Engineer: The target is a Sel1 repeat protein from Piscirickettsiaceae: MLALPLQTRASSLQAGVDAFADKDYAQAFKIFKHRSLQGDAIAQFGLAKMYRQGLGMPTDFSKALKWYQKAAQQNYAVAMSHLGEMYEQGLGVQANTETARNWYRMACSNRCSDGCRHLKRLDQTIGH

The starting nanobody is: QVQLQESGGGLVQAGGSLRLSCAASGRTFIIGIMGWFRQAPGKEREFVAAIQLLDGDTKYVDSVKGRFTISRDNSKNTVYLEMNSLKPEDTAVYYCGADQSDEADLDDPENYAYWGQGTQVTVSS

Folding the sequences together gives this model.
Amino acid sequence: MLALPLQTRASSLQAGVDAFADKDYAQAFKIFKHRSLQGDAIAQFGLAKMYRQGLGMPTDFSKALKWYQKAAQQNYAVAMSHLGEMYEQGLGVQANTETARNWYRMACSNRCSDGCRHLKRLDQTIGH
Amino acid sequence: QVQLQESGGGLVQAGGSLRLSCAASGRTFIIGIMGWFRQAPGKEREFVAAIQLLDGDTKYVDSVKGRFTISRDNSKNTVYLEMNSLKPEDTAVYYCGADQSDEADLDDPENYAYWGQGTQVTVSS
């Protein structure tokens, strides 16, 4: 009895990542949206990034924030760091530095260096 | 629990070529950064090349531009370093680093949370 190879199970997500790298944002969006609705945290992060940066669509911070939140709820650490940035800068939400700091701290604790770097920057900027 | 495994090192004559591999196991580096650093005896670890896994952007130290190429195999969770026109100065232990980051500077080793154990590359004159 032959098991399917691991690459077959990840091929549609990987196709979304490949499309994104090729800047085929229409295809990347289609794949990331489909996988995001199925609960794939990596696809949810990719979709949120596309909404935040307006890749293949107009920027939509409200949708970016919702999809980053879904990925972060699944402990996807890089999404936590992006939530921190959105709260720090007031993108789609009212700016809140303490909420941002908490998201950065959580990302750092989950081994995302973006979170650690942002947390360190905030401590230096506030002059503490 | 992420583990990185380097392979492909060895002894080669100057002008020769090697291909290093870094396979990541555990959870997902489909998004993040992966890079190669090297350390010669008595020296600090230095940046060689890195790739942003989502968008494919790359960075190289100047001394290897045109000779080394970093690439990824999207299906194998693996990055490669193709090293051509090797020089004795390229002799070092080559380390693979990885991190789940999206915005990190590719050439700063402090931005890499995970490290392999290294593979020796020796270029004889």

Where does it sit?

Analyst: Numbering each chain sequentially, CDR1 and CDR2 cover a hydrophobic patch around target Val17, Phe20 and Ile42. CDR3 reaches polar target residues, including Lys49, His82, Ser113 and Asp114. All structures and binding changes here are predicted, not measured.

Engineer: The first candidate is Asp102Arg. Binder Asp102 salt-bridges target Lys49 and hydrogen-bonds to His82. If built, would it beat the starting design?

Analyst: Probably not; it would fall far short. No reliable pose emerges, plausibly because arginine faces a like charge in target Lys49.

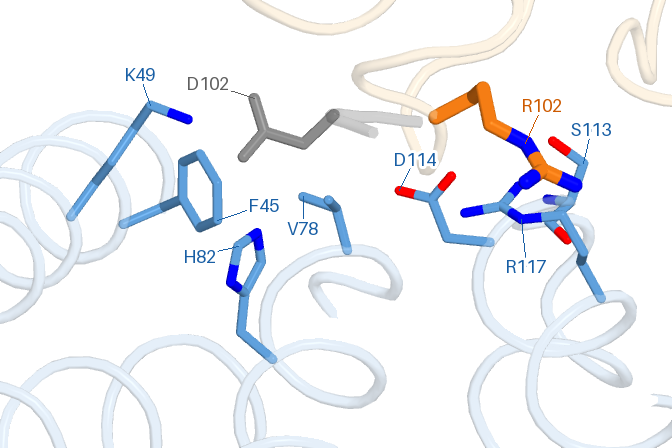
Asp102Arg overlaid on the earlier pose, with the old side chain gray, the new orange, and target residues including Lys49 and His82 blue. Throughout, dashed lines are the polar contacts of just the one model drawn; the discussion ignores those that don't recur across predictions.

Engineer: Binder Ile30 and Leu54 touch target Val17, while binder Asp99 hydrogen-bonds to target Ser113. Characterise the outcome of Ile30Tyr/Leu54Gln/Asp99Leu.

Analyst: Severely impaired predicted binding, with no dependable pose. Leucine cannot make aspartate's hydrogen bonds and glutamine is less hydrophobic than leucine, but no mutation is isolated.

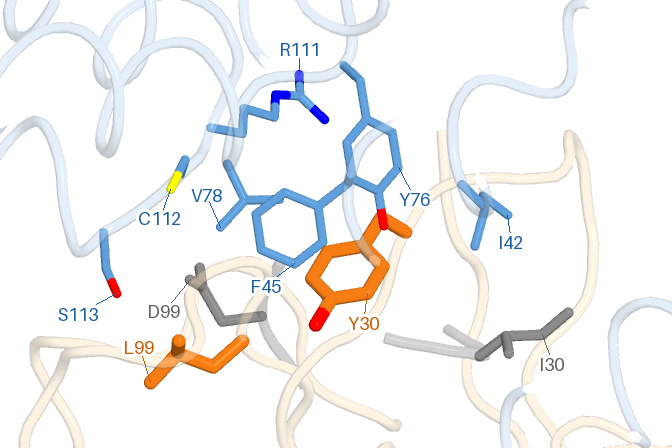
Ile30Tyr and Asp99Leu overlaid on the earlier pose, near target Ile42 and Ser113.

Engineer: Binder Ile30 touches target Leu13 and Val17, and binder Asp55 target Phe20. Binder Asp105 has no steady partner, and Ala113 grazes target Arg111. Claim: Ile30Leu/Asp55Glu/Asp105Pro/Ala113Asp binds better. Agree?

Analyst: Agree, it is predicted to, and becomes the running best. Leu30 adds target Gln14, Pro105 rests against target Arg117, and Glu55 and Asp113 salt-bridge target Lys49 and Arg111 respectively. Charge pairing and added packing probably share the credit.

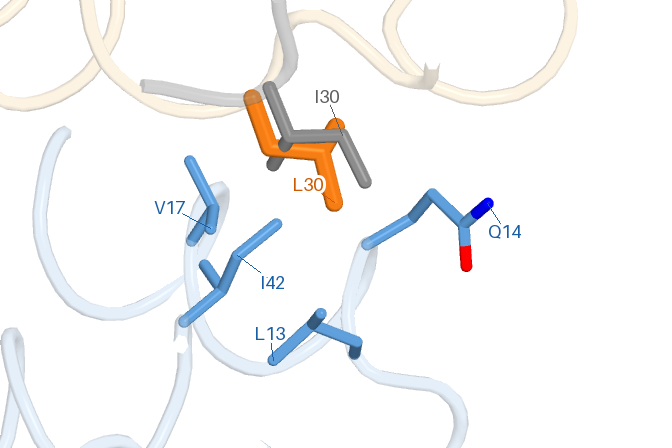
Ile30Leu beside target Leu13, Gln14 and Val17.

Engineer: Binder Ser101 touches target Asp114, binder Asp102 pairs with target Lys49, and binder Asp113 and Tyr114 meet target Arg111. What affinity change is expected for Ser101Gly/Asp102Glu/Asp113Pro/Tyr114Gln?

Analyst: A predicted decrease. Glu102 keeps its salt bridge, but Gly101 only brushes the target, and Pro113 and Gln114 scarcely reach target Arg111. Releasing that arginine is a likely cost.

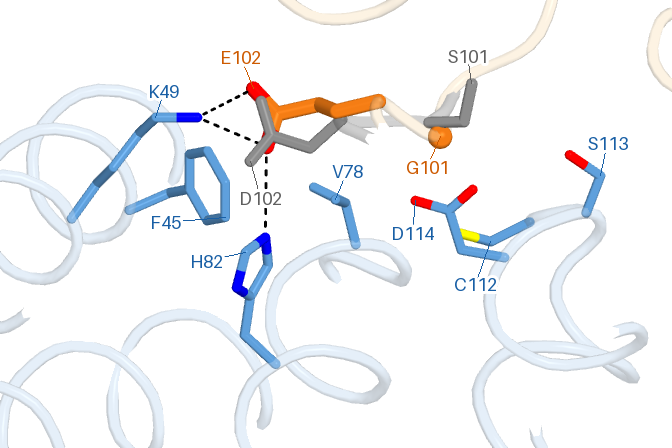
Asp102Glu and Ser101Gly near target Lys49, His82 and Asp114.

Engineer: Binder Thr28 grazes target Ile42, while binder Glu55 and Asp99 hold target Lys49 and Ser113 respectively. Does Thr28Ile/Glu55Asp/Asp99Tyr improve recognition?

Analyst: No, predicted recognition worsens sharply. Ile28 has no steady partner, the shorter Asp55 trades its salt bridge for target Phe20, and Tyr99 loses the hydrogen bonds. Those polar losses probably matter.

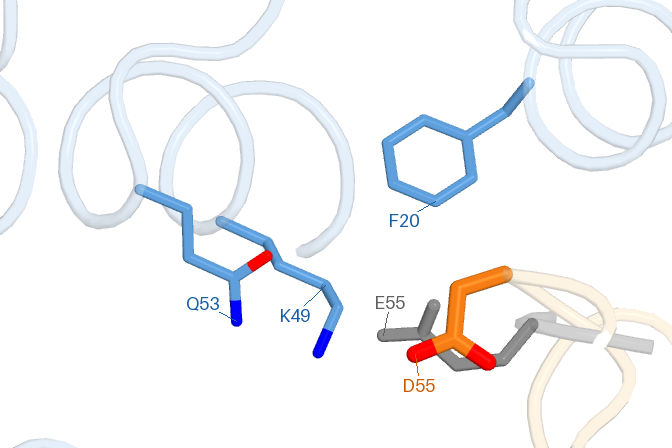
Glu55Asp near target Phe20 and Lys49.

Engineer: Binder Leu53 grazes target Val17, binder Leu54 lies against target Val17, Phe20 and Lys49, and binder Tyr114 against target Arg111. Would Leu53Arg/Leu54Gly/Tyr114Ser, if built, beat the running best?

Analyst: Probably not; it would fall short. Arg53 and Ser114 make no lasting contact, and Gly54 only skims target Phe20 and Ala21. Stripping leucine from the hydrophobic patch is a plausible cause.

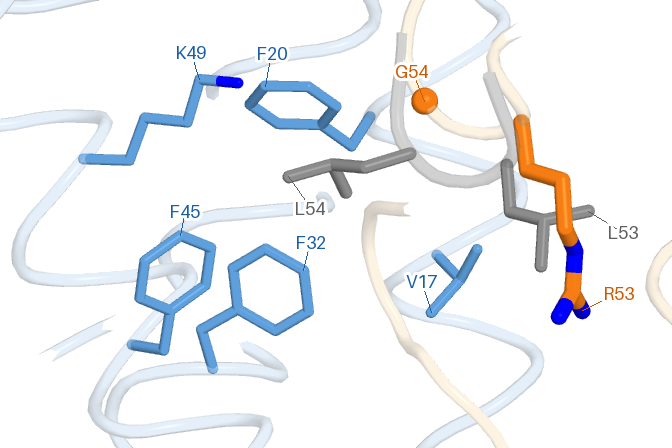
Leu54Gly and Leu53Arg near target Val17, Phe20 and Lys49.

Engineer: Binder Ser101 sits against target Asp114. Characterise the outcome of Ser101Arg.

Analyst: Greatly impaired predicted binding, without a reliable pose. The neighbouring acid might seem to invite arginine, but there is probably too little room.

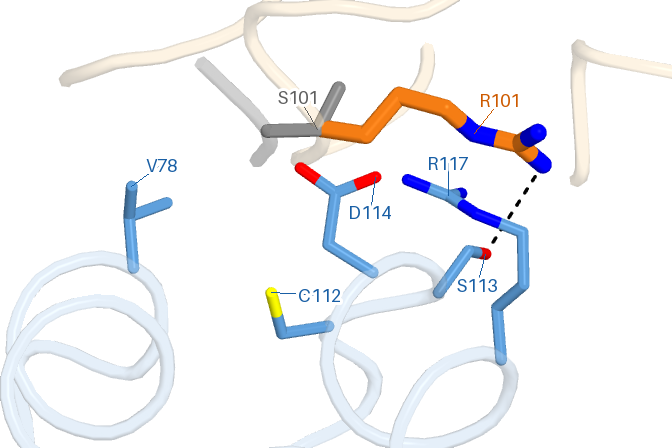
Ser101Arg near target Val78, Cys112 and Asp114.

Engineer: Binder Tyr114 leans on target Arg111. Claim: Tyr114Ile beats the running best. Agree?

Analyst: Agree, modelled binding improves, and the mutation is kept. Ile114 has no steady target contact, though binder Glu55 now touches target Phe20. The contacts don't readily explain the gain.

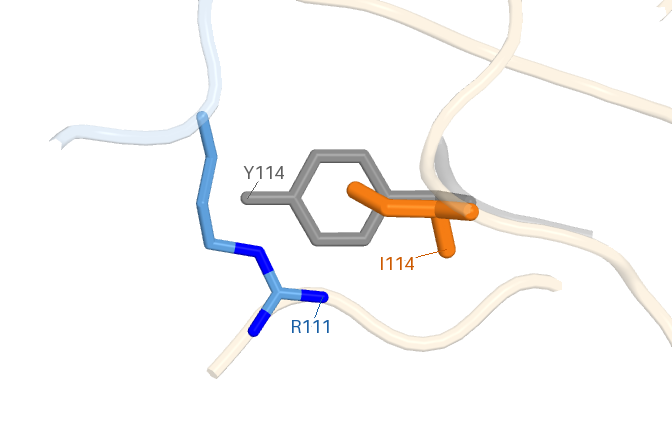
Tyr114Ile with target Arg111.

Engineer: Binder Asp99 and Asn111 hydrogen-bond to target Ser113, binder Glu103 to target His118, and binder Pro105 touches target Arg117. What affinity change is expected for Asp99Leu/Glu103Ala/Pro105Arg/Asn111Leu?

Analyst: A large predicted decrease, with no trustworthy pose. Lost hydrogen bonds and a positive charge beside target Arg117 could both contribute.

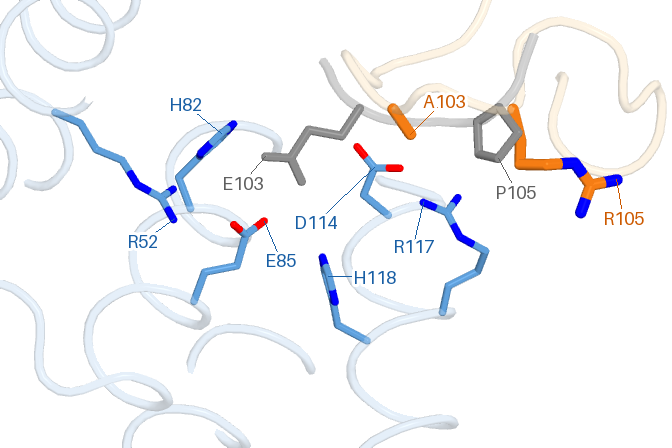
Glu103Ala and Pro105Arg near target Arg117 and His118.

Engineer: Binder Gln52 has no steady partner, Gln100 touches target Val78, and binder Ala104's backbone hydrogen-bonds to target Asp114. Does Gln52Arg/Gln100Leu/Ala104Ser improve recognition?

Analyst: Yes, predicted recognition improves, making this the running best. Leu100 lies against target Tyr76 and Val78. Ser104 keeps the backbone bond and adds hydrogen bonds to target Ser113 and Asp114. Arg52 still lacks a partner, so the other two are likelier contributors, though neither is isolated.

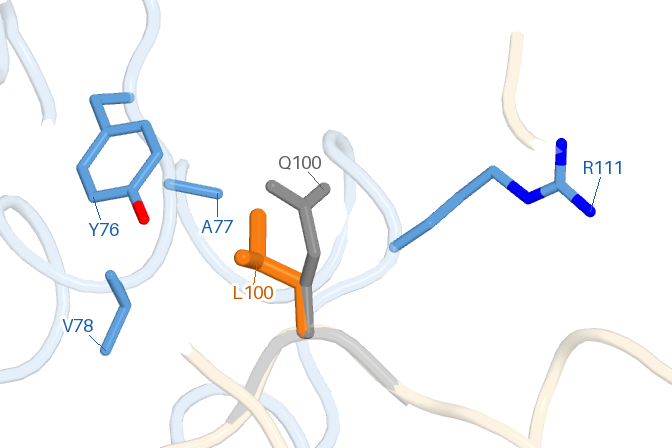
Gln100Leu beside target Tyr76 and Val78.

Engineer: Binder Thr28 and Leu54 touch the hydrophobic patch, Ser101 grazes target Asp114, and binder Asp102 pairs with target Lys49. Would Thr28Asn/Leu54Asp/Ser101Thr/Asp102Ser, if built, beat the running best?

Analyst: Probably not; it would fall far short, with no convincing pose. Placing a charge on hydrophobic surface while removing a salt bridge may explain it.

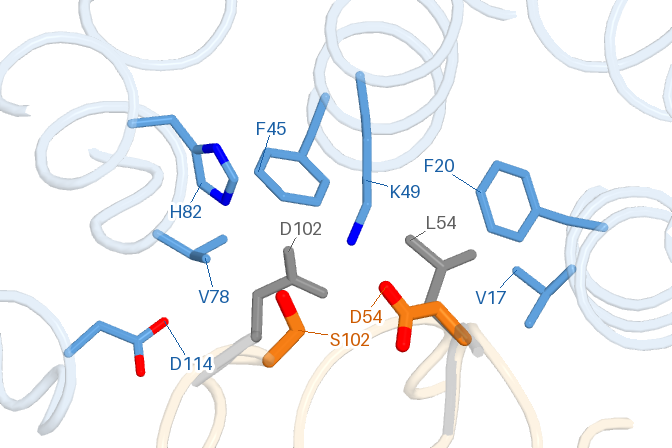
Asp102Ser and Leu54Asp overlaid on the earlier pose, near target Phe20, Lys49 and His82.

Engineer: Binder Thr28 touches target Ile42, and binder Leu53 grazes target Val17. Binder Glu55 pairs with target Lys49, and binder Leu100 covers target Tyr76 and Val78. Characterise the outcome of Thr28Ser/Leu53Phe/Glu55Ile/Leu100Tyr.

Analyst: Severely impaired predicted binding, and the pose is uncertain. Isoleucine cannot keep the salt bridge, and the aromatic rings may crowd the interface.

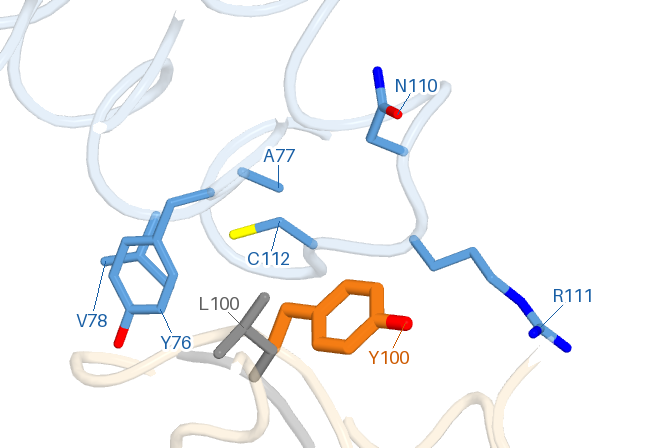
Leu100Tyr near target Tyr76, Val78 and Arg111.

Engineer: Binder Leu30 touches target Leu13, Gln14 and Val17. Binder Asn111 grazes target Ser113 and Arg117, and binder Asp113 pairs with target Arg111. Claim: Leu30Glu/Asn111Arg/Asp113Val binds better. Agree?

Analyst: Disagree; it is predicted to bind far worse and finds no reliable pose. Glutamate probably suits the hydrophobic patch poorly, and valine forfeits a salt bridge.

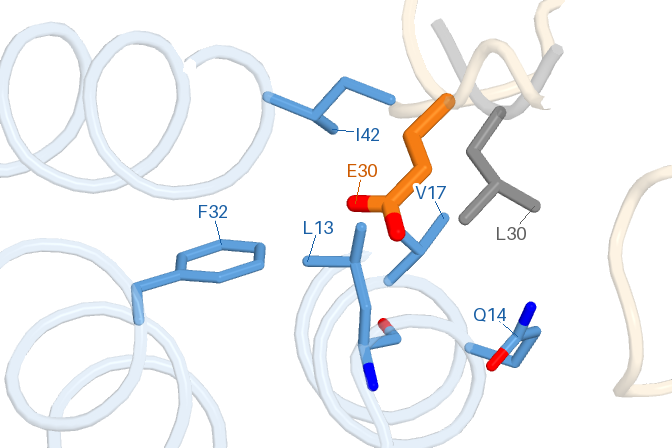
Leu30Glu overlaid on the earlier pose, near target Leu13 and Val17.

Engineer: Binder Leu30 and Leu100 have those same contacts, and Gly56 grazes target Ala21. What affinity change is expected for Leu30Phe/Gly56Leu/Leu100Arg?

Analyst: A large predicted decrease. Phe30 adds target Ile42 and Leu56 settles against target Ala21, but Arg100 loses leucine's packing, and binder Glu103 loses its bond to target His118. The losses seem to outweigh the added contact.

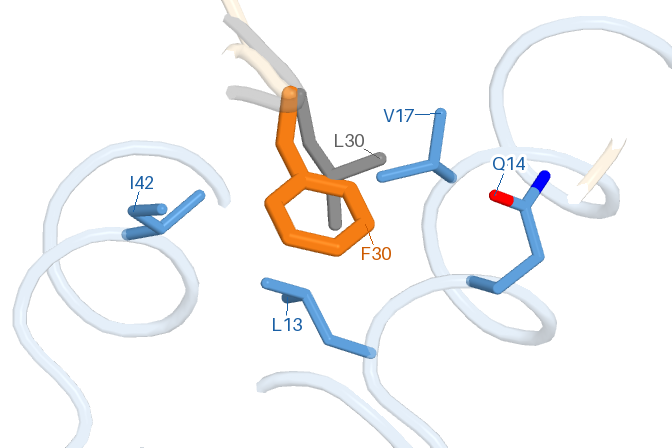
Leu30Phe beside target Leu13, Val17 and Ile42.

Engineer: Binder Gly56 skims target Ala21, binder Leu100 covers target Tyr76 and Val78, and binder Glu103 bonds to target His118 near the target's acidic Glu85 and Asp114. Does Gly56Val/Leu100Phe/Glu103Asn improve recognition?

Analyst: No, predicted recognition worsens greatly, with no dependable pose. Added bulk or a lost histidine bond may outweigh any relief of charge repulsion.

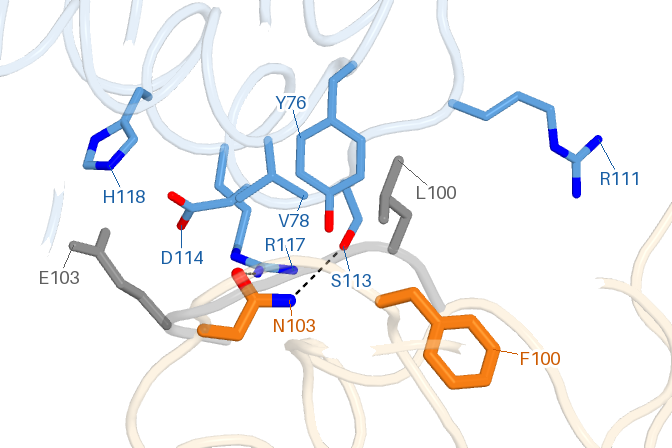
Glu103Asn and Leu100Phe near target Tyr76, Asp114 and His118.

Engineer: Which design is best overall?

Analyst: The one carrying Ile30Leu/Gln52Arg/Asp55Glu/Gln100Leu/Ala104Ser/Asp105Pro/Ala113Asp/Tyr114Ile, predicted to bind far better than the start: QVQLQESGGGLVQAGGSLRLSCAASGRTFLIGIMGWFRQAPGKEREFVAAIRLLEGDTKYVDSVKGRFTISRDNSKNTVYLEMNSLKPEDTAVYYCGADLSDESPLDDPENYDIWGQGTQVTVSS

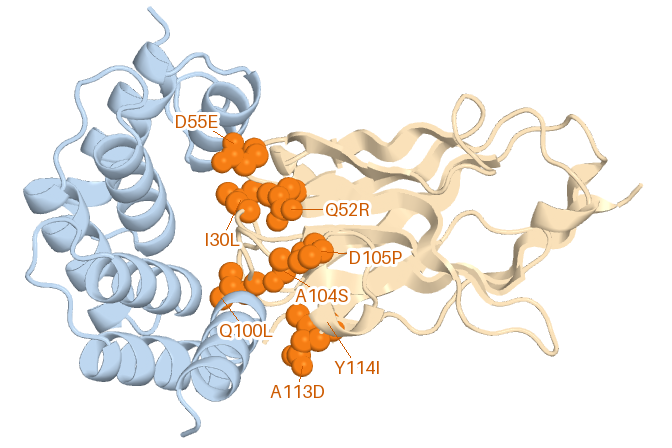
The final complex, with the target pale blue, the binder pale orange and mutated side chains as orange spheres.

Engineer: What does this target want from a binder?

Analyst: The predictions favor aliphatic side chains at binder positions 30, 31 and 54 on the hydrophobic patch, and leucine at 100 against target Tyr76 and Val78. They favor acids at binder 55 and 102 for target Lys49, and at binder 113 for target Arg111. Binder Asp99, Glu103 and Ser104 supply hydrogen bonds around target Ser113, Asp114 and His118, while binder Pro105 meets target Arg117. Isoleucine is preferred to tyrosine at binder 114, for unclear reasons.

The clearest thing to avoid is arginine at binder 101 or 102. Combined mutations also argue, less directly, against acids at 30 or 54, aromatics or arginine at 100, and giving up the salt bridges or Asp99's hydrogen bonds.